User: Which surface of the CRISPR protein Csm2 does this nanobody cover?

Target: MTGNALSLNKQANELGQYFAQGGERDRLSSSQIRNVLDKLQRMKSFDLTKLQLLRPLLAYAAGRHGGKVKELQKISDQAIQMVQNDQHFVNFKNFFEAIVAYHRYHGGK

Starting binder: QVQLVESGGGLVQAGGSLRLSCAASGFTGSPIIMAWYRQAPGKEREWVAAIDEDGGNPKYADSVKGRFTISRDNAKNTVYLQMNSLKPEDTAVYYCYVYFGRTYWGQGTQVTVSA

In silico complex, binder last:
């Protein structure tokens, strides 16, 4: 269980830091996932079909860019498969967005 | 019940070698990320090395490339860090890090490299 909001925030910070680390070839770039982030940010509520369509976009980004984009894709794909209602969707959206925000905080591009 | 148990730390002279292990139990599958971090006294915790679930894509911090090797044994659900050509600046507490649905940290194992 991810626990309360403080635990989710701590996990997102830790993942964001991880994704910002490494050489230029290995570290995550926000441009590599911008299409997915833009589509997720436009979703106002849980929509199973739209959410499931993010999975091939993540896979495409992972295949195109490799490196830590592939790891983010696996994490996100697993999380998407666990979303069954509006509350799960809000938690996933907040978690994904927090990872990206902390990635930038820790010096990612 | 998830547990991460680190071992293999200790005192070693500069130029020596150590092998760290982190046995992970309680997971219902292969962790997506297994990694090592370290923290020297008075410094921020820093990433050292990582390996993905199939073991084919090891990654290293620049400060350890060529000296350290990360590997994993999925049958034992264990990640290893082989540390060669150790330097005093490698002295730190080394932490096992695992991602599987959430993040998990080990308790740490001390590595001390004497001049």
């Amino acid at each position: 269980m991810t626990g309360n909001a403080l635990s989710l925030n701590k996990q997102a910070n830790e993942l964001g830091q991880y994704f910002a680390q490494g050489g230029e070839r290995d570290r995550l770039s926000s441009s590599q996932i911008r299409n997915v982030l833009d589509k997720l940010q436009r979703m106002k509520s849980f929509d199973l079909t739209k959410l499931q369509l993010l999975r091939p976009l993540l896979a495409y980004a992972a295949g195109r860019h490799g490196g830590k984009v592939k790891e983010l894709q696996k994490i996100s794909d697993q999380a998407i498969q666990m979303v069954q209602n509006d509350q799960h969707f809000v938690n996933f959206k907040n978690f994904f967005e927090a990872i990206v925000a902390y990635h930038r905080y820790h010096g990612g591009k | 019940q998830v547990q991460l148990v680190e071992s293999g730390g200790g005192l070693v002279q500069a130029g020596g070698s150590l092998r760290l292990s982190c046995a992970a139990s309680g997971f219902t599958g292969s962790p997506i990320i297994m990694a090592w971090y370290r923290q020297a006294p008075g410094k921020e915790r820093e990433w050292v090395a990582a390996i993905d679930e199939d073991g084919g894509n090891p990654k290293y911090a620049d400060s350890v490339k060529g000296r350290f090797t990360i590997s994993r044994d999925n049958a034992k659900n264990t990640v290893y860090l082989q540390m060669n050509s150790l330097k005093p600046e490698d002295t730190a507490v080394y932490y096992c890090y695992v991602y599987f649905g959430r993040t998990y940290w080990g308790q740490g194992t001390q590595v001390t490299v004497s001049a």

Advisor: It covers a mostly helical face, where the target's Leu15, Tyr18 and Ile75 offer hydrophobic surface among charged residues such as Glu14, Glu71 and Lys74. All structures and binding changes here are computed, not measured. Numbering runs sequentially along each chain, without an antibody scheme.

User: Binder Ile32 in CDR1 touches target Lys74 and Ile75. In CDR3, Tyr99 touches target Leu15 and Ile75, and Thr103 meets Gln11, Glu14 and Leu15. How does Ile32→Asp/Tyr99→His/Thr103→Pro change affinity?

Advisor: It probably lowers it sharply. No reliable pose emerges. Lost hydrophobic contact may contribute, but the three effects cannot be separated.

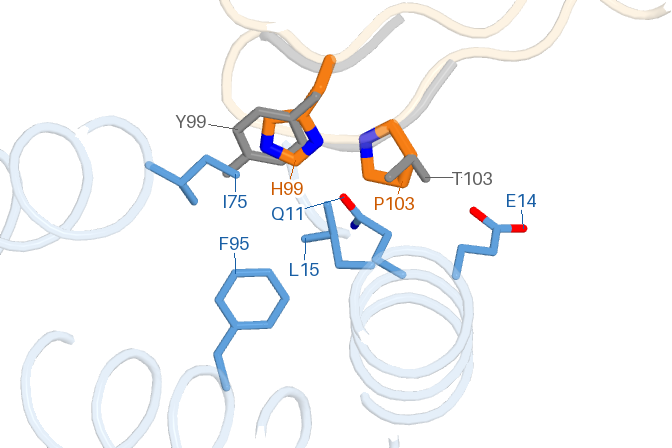
Tyr99→His/Thr103→Pro overlaid on the earlier pose near target Glu14, Leu15 and Ile75, with old side chains gray, new ones orange and target residues blue. Each close-up shows one of several predicted models, with close polar atoms joined by dashes; the discussion ignores those that don't recur across predictions.

User: Binder Lys59 in CDR2 touches target Asp26 and Lys68 and forms a salt bridge with Glu71. Is Lys59→Tyr tighter, looser or the same?

Advisor: Much looser, by prediction. Its placement is uncertain, perhaps because this template depends on the charge pair with Glu71.

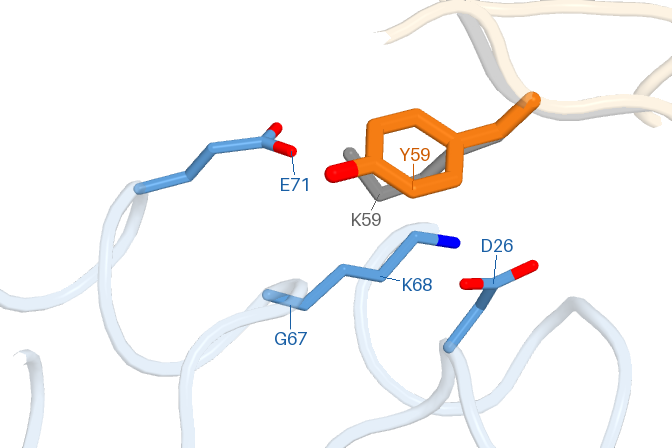
Lys59→Tyr overlaid on the earlier pose near target Asp26, Lys68 and Glu71.

User: Binder Tyr99 rests on target Leu15 and Ile75, while Arg102 grazes Ser7 and Gln11. Will Tyr99→Leu/Arg102→Tyr engage the target more strongly?

Advisor: No, far weaker binding is predicted, with no dependable pose. Leucine may not fill the ring's space, though either replacement could be responsible.

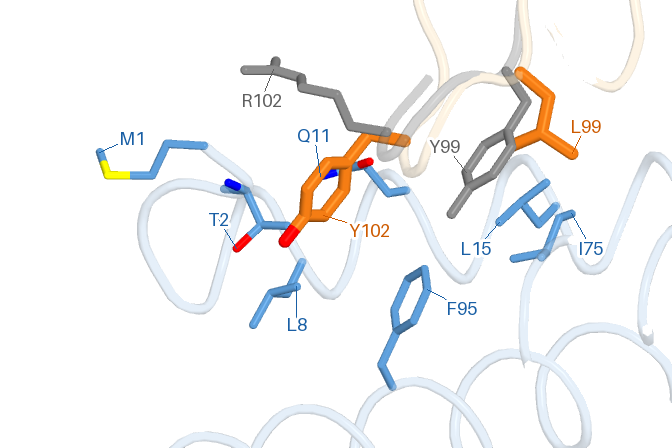
Tyr99→Leu/Arg102→Tyr overlaid on the earlier pose near target Gln11, Leu15 and Ile75.

User: Binder Ile33 in CDR1 lies against target Tyr18 and Glu71. What does Ile33→Trp do to affinity?

Advisor: It probably lowers it greatly. The binder finds no convincing position, suggesting that tryptophan is too bulky here.

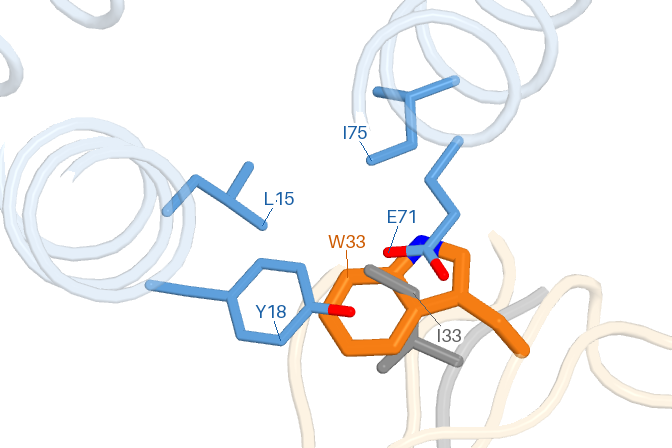
Ile33→Trp near target Tyr18 and Glu71.

User: Binder Asp52 in CDR2 has no stable contact, Gly101 brushes target Gln11, and Thr103 meets Gln11, Glu14 and Leu15. What is the verdict on Asp52→Ser/Gly101→Gln/Thr103→Ser?

Advisor: Predicted tighter, so this mutant becomes the template. Ser52 grazes target Glu71. Gln101 and Ser103 make backbone hydrogen bonds to target Gln78 and Gln11 respectively, and Ser103 keeps the bond to Glu14. Binder Phe100 now meets Gln78 and Lys59 pairs with Asp26, although binder Ile33, Trp47 and Glu53 lose some packing. Better anchoring of CDR3 may explain the joint gain.

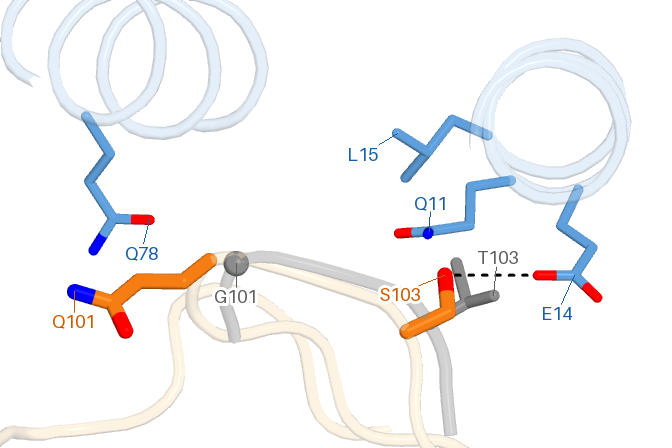
Gly101→Gln/Thr103→Ser near target Gln11, Glu14 and Gln78.

User: Binder Lys59 now contacts only target Asp26, its salt bridge partner. Will Lys59→Tyr strengthen binding on this template?

Advisor: Yes, in the prediction, and it is carried forward. Tyrosine lies against Asp26. Lysine no longer pairs with target Glu71 in this background, which may be why the same replacement fares differently.

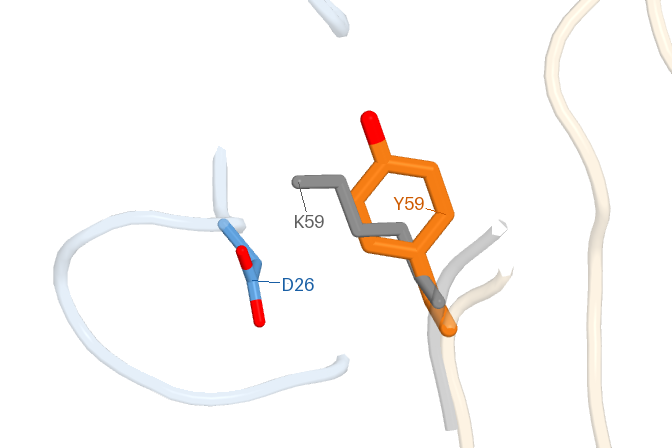
Lys59→Tyr beside target Asp26.

User: Binder Tyr59 touches target Asp26, and Gln101 bonds to Gln78. How does Tyr59→Lys/Gln101→Gly change affinity?

Advisor: It probably falls steeply. The binder shifts, bringing Lys59 against target Tyr105 and Gly101 into faint contact with target Ala5 and Leu8. Binder Phe100 and Ser103 lose packing, so the replaced pair may help hold the pose.

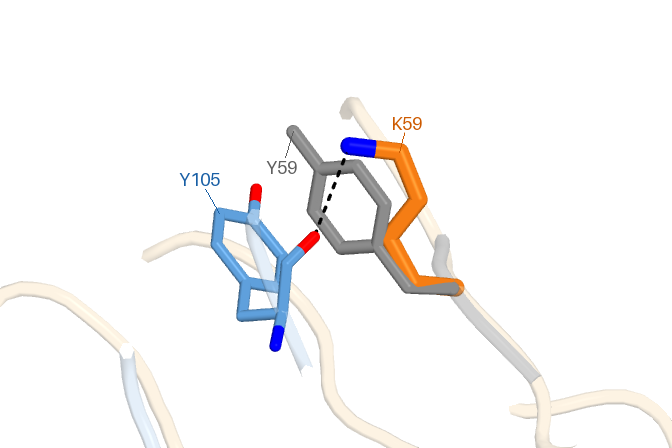
Tyr59→Lys near target Tyr105, with the old binder overlaid on the new pose.

User: In CDR3, Tyr97 only skims target Glu14 and Leu15, and Phe100 rests on Gln78. Is Tyr97→Trp/Phe100→Pro tighter, looser or the same?

Advisor: Tighter as modelled, making it the template. Trp97 presses against Glu14 and Leu15 and hydrogen-bonds to Glu14, while Pro100 takes over Gln101's backbone bond to Gln78. Binder Arg102 gains a bond to target Ser7, and Ile33 and Tyr59 reach target Glu71 and Lys68 respectively. The larger indole plausibly fills space and proline may stiffen the loop, but neither is tested alone.

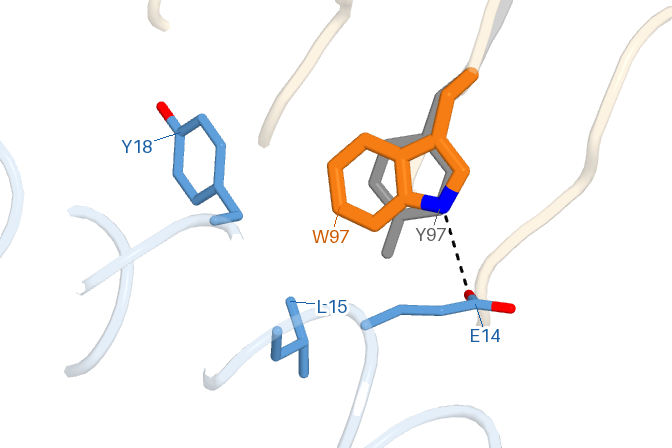
Tyr97→Trp near target Glu14, Leu15 and Tyr18.

User: Binder Ile51 in CDR2 makes no lasting target contact. Will Ile51→Val bind more strongly?

Advisor: No, about equal strength is expected, and the template stays. Valine also lacks a stable contact, so trimming a carbon seems to matter little.

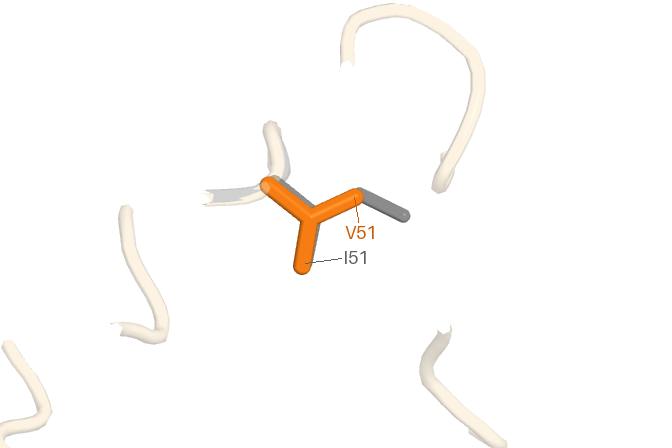
Ile51→Val, with no target residue close enough to draw.

User: Binder Tyr59 lies against target Asp26 and Lys68. How does Tyr59→Ile affect affinity?

Advisor: It probably lowers it. Isoleucine keeps Asp26 but misses Lys68, and binder Arg102 loses its bond to Ser7. The longer ring may span this site better.

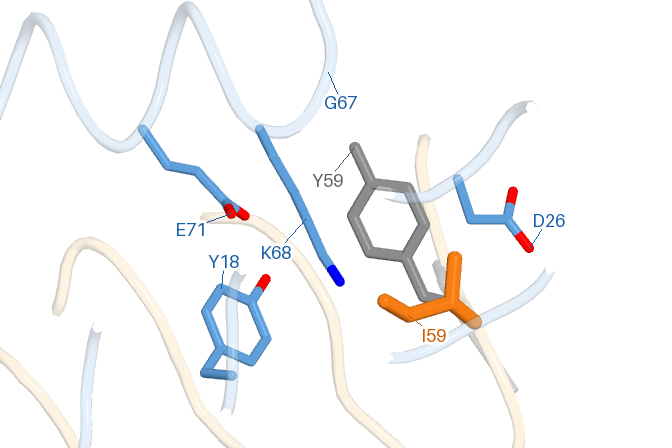
Tyr59→Ile near target Asp26 and Lys68.

User: Binder Tyr99 spans target Leu15 and Ile75. What is the verdict on Tyr99→Val?

Advisor: Predicted far looser. Valine reaches only Ile75, and binder Pro100 loses its bond to Gln78, although Trp97 gains contact with target Tyr18. Valine appears too short to bridge the hydrophobic patch.

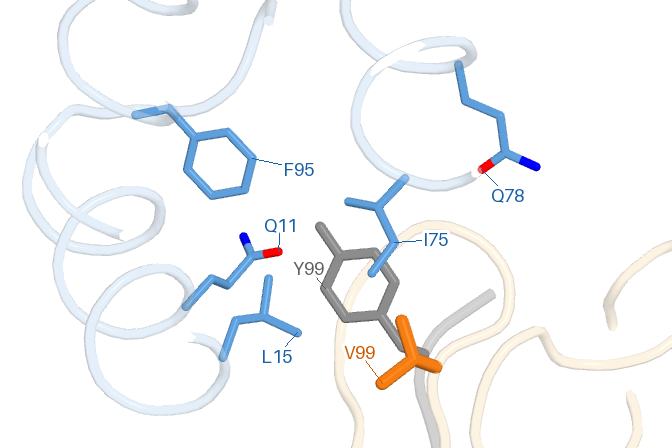
Tyr99→Val near target Leu15, Ile75 and Gln78.

User: Binder Ile32 touches target Glu71, Lys74 and Ile75, Ala50 in CDR2 touches Tyr18, and Tyr59 touches Asp26 and Lys68. Will Ile32→Glu/Ala50→Trp/Tyr59→Gln engage more strongly?

Advisor: No, much less strongly by prediction, with no trustworthy pose. Charge repulsion near Glu71, crowding at Tyr18 and loss of the tyrosine ring could each contribute.

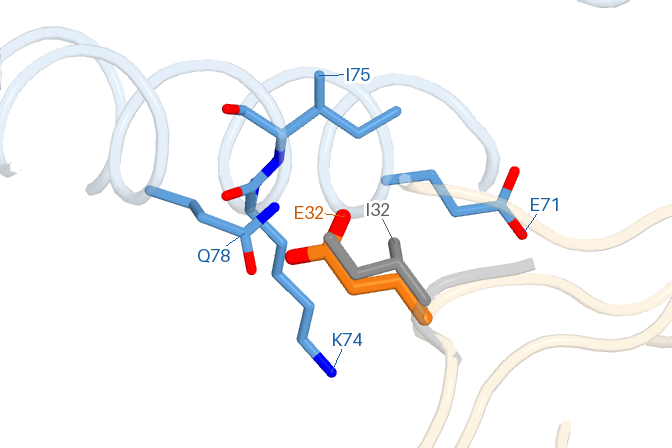
Ile32→Glu overlaid on the earlier pose near target Glu71, Lys74 and Ile75.

User: Binder Ile33 meets target Tyr18 and Glu71, Tyr59 meets Asp26 and Lys68, and Tyr99 meets Leu15 and Ile75. How does Ile33→Thr/Tyr59→Leu/Tyr99→Arg change affinity?

Advisor: It probably drops heavily. The pose is unresolved, so contacts cannot say why, though a charge on the hydrophobic patch is one suspect.

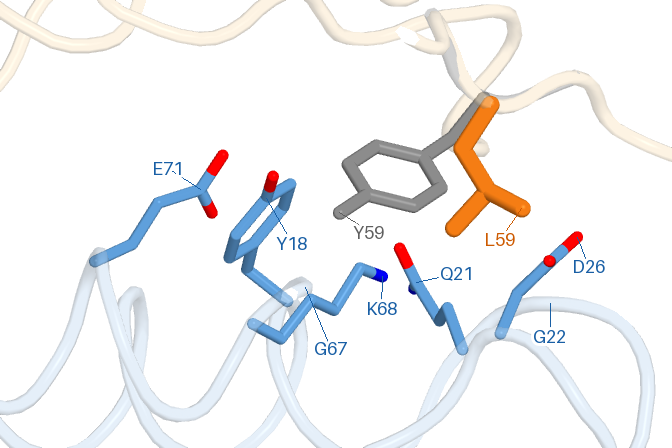
Tyr59→Leu overlaid on the earlier pose near target Asp26 and Lys68.

User: With binder Tyr99 covering target Leu15 and Ile75, is Tyr99→Gly tighter, looser or the same?

Advisor: Much looser in the calculation, with no settled pose. Glycine removes the side chain and adds flexibility, probably leaving the patch uncovered.

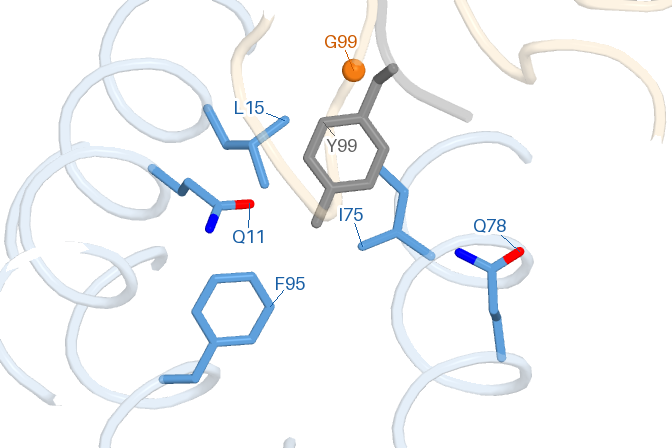
Tyr99→Gly overlaid on the earlier pose near target Leu15, Ile75 and Phe95.

User: Binder Tyr59 contacts target Asp26 and Lys68, while Trp97 holds Glu14 and Leu15. Will Tyr59→Lys/Trp97→Tyr strengthen binding?

Advisor: No, it is expected to weaken greatly. Lysine regains the Asp26 salt bridge, but Tyr97 hardly reaches Glu14 and Leu15, and binder Ile33 and Arg102 lose contacts. The charge pair apparently cannot offset those losses.

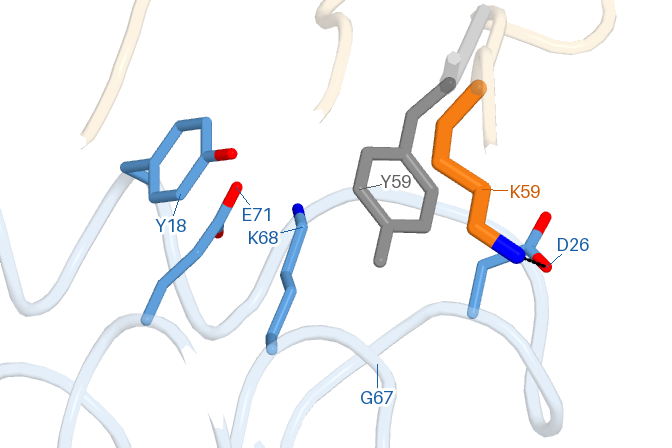
Tyr59→Lys near target Asp26 and Lys68.

User: Alongside those Tyr59 and Trp97 contacts, binder Ser103 bonds to target Gln11 and Glu14. How does Tyr59→Lys/Trp97→Tyr/Ser103→Thr change affinity?

Advisor: It probably lowers it sharply, and no reliable pose appears. The first two replacements already fare badly together, so threonine's part is unclear.

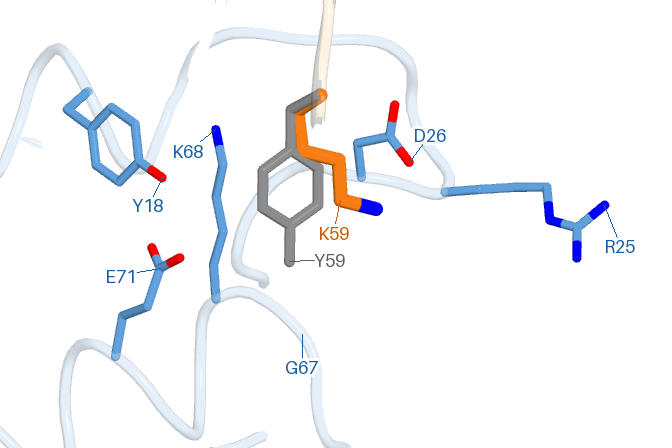
Tyr59→Lys overlaid on the earlier pose near target Asp26, Lys68 and Glu71.

User: Which design is best overall?

Advisor: The template carrying Asp52→Ser/Lys59→Tyr/Tyr97→Trp/Phe100→Pro/Gly101→Gln/Thr103→Ser. It is predicted to bind far better than the start, with a confidently modelled interface.

Its sequence: QVQLVESGGGLVQAGGSLRLSCAASGFTGSPIIMAWYRQAPGKEREWVAAISEDGGNPYYADSVKGRFTISRDNAKNTVYLQMNSLKPEDTAVYYCWVYPQRSYWGQGTQVTVSA

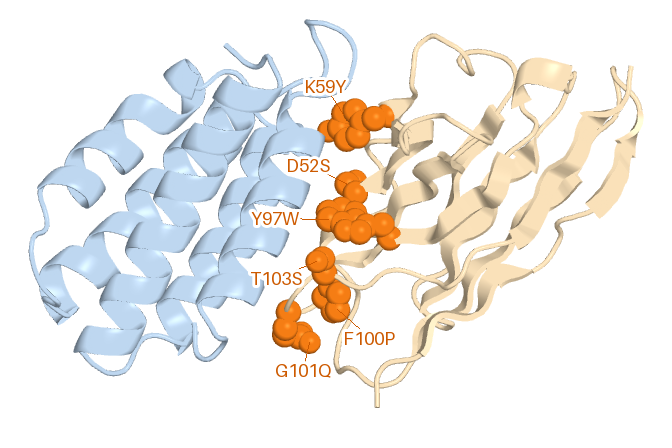
The whole final complex, with the target pale blue, the binder pale orange and side chains that differ from the start as orange spheres.

User: What does this target want from a binder?

Advisor: The predictions favor a large aromatic at binder position 99, where tyrosine spans target Leu15 and Ile75. They also favor Trp97 against target Glu14 and Leu15, with a CDR3 that hydrogen-bonds to Ser7, Gln11, Glu14 and Gln78, although Trp97, Pro100, Gln101 and Ser103 are supported only in combinations. Binder Tyr59 suits target Asp26 and Lys68, but helps only once Ser52, Gln101 and Ser103 are in place.

The best design also keeps compact hydrophobic side chains at binder positions 32, 33 and 50, around target Ile75 and Tyr18. Binder Glu53 pairs with target Lys74, and framework Trp47 and Trp105 meet target Gln21 and Glu14 respectively. The predictions argue against small residues at 99, tryptophan at 33 and isoleucine at 59, and against assuming that a replacement behaves alike on every template.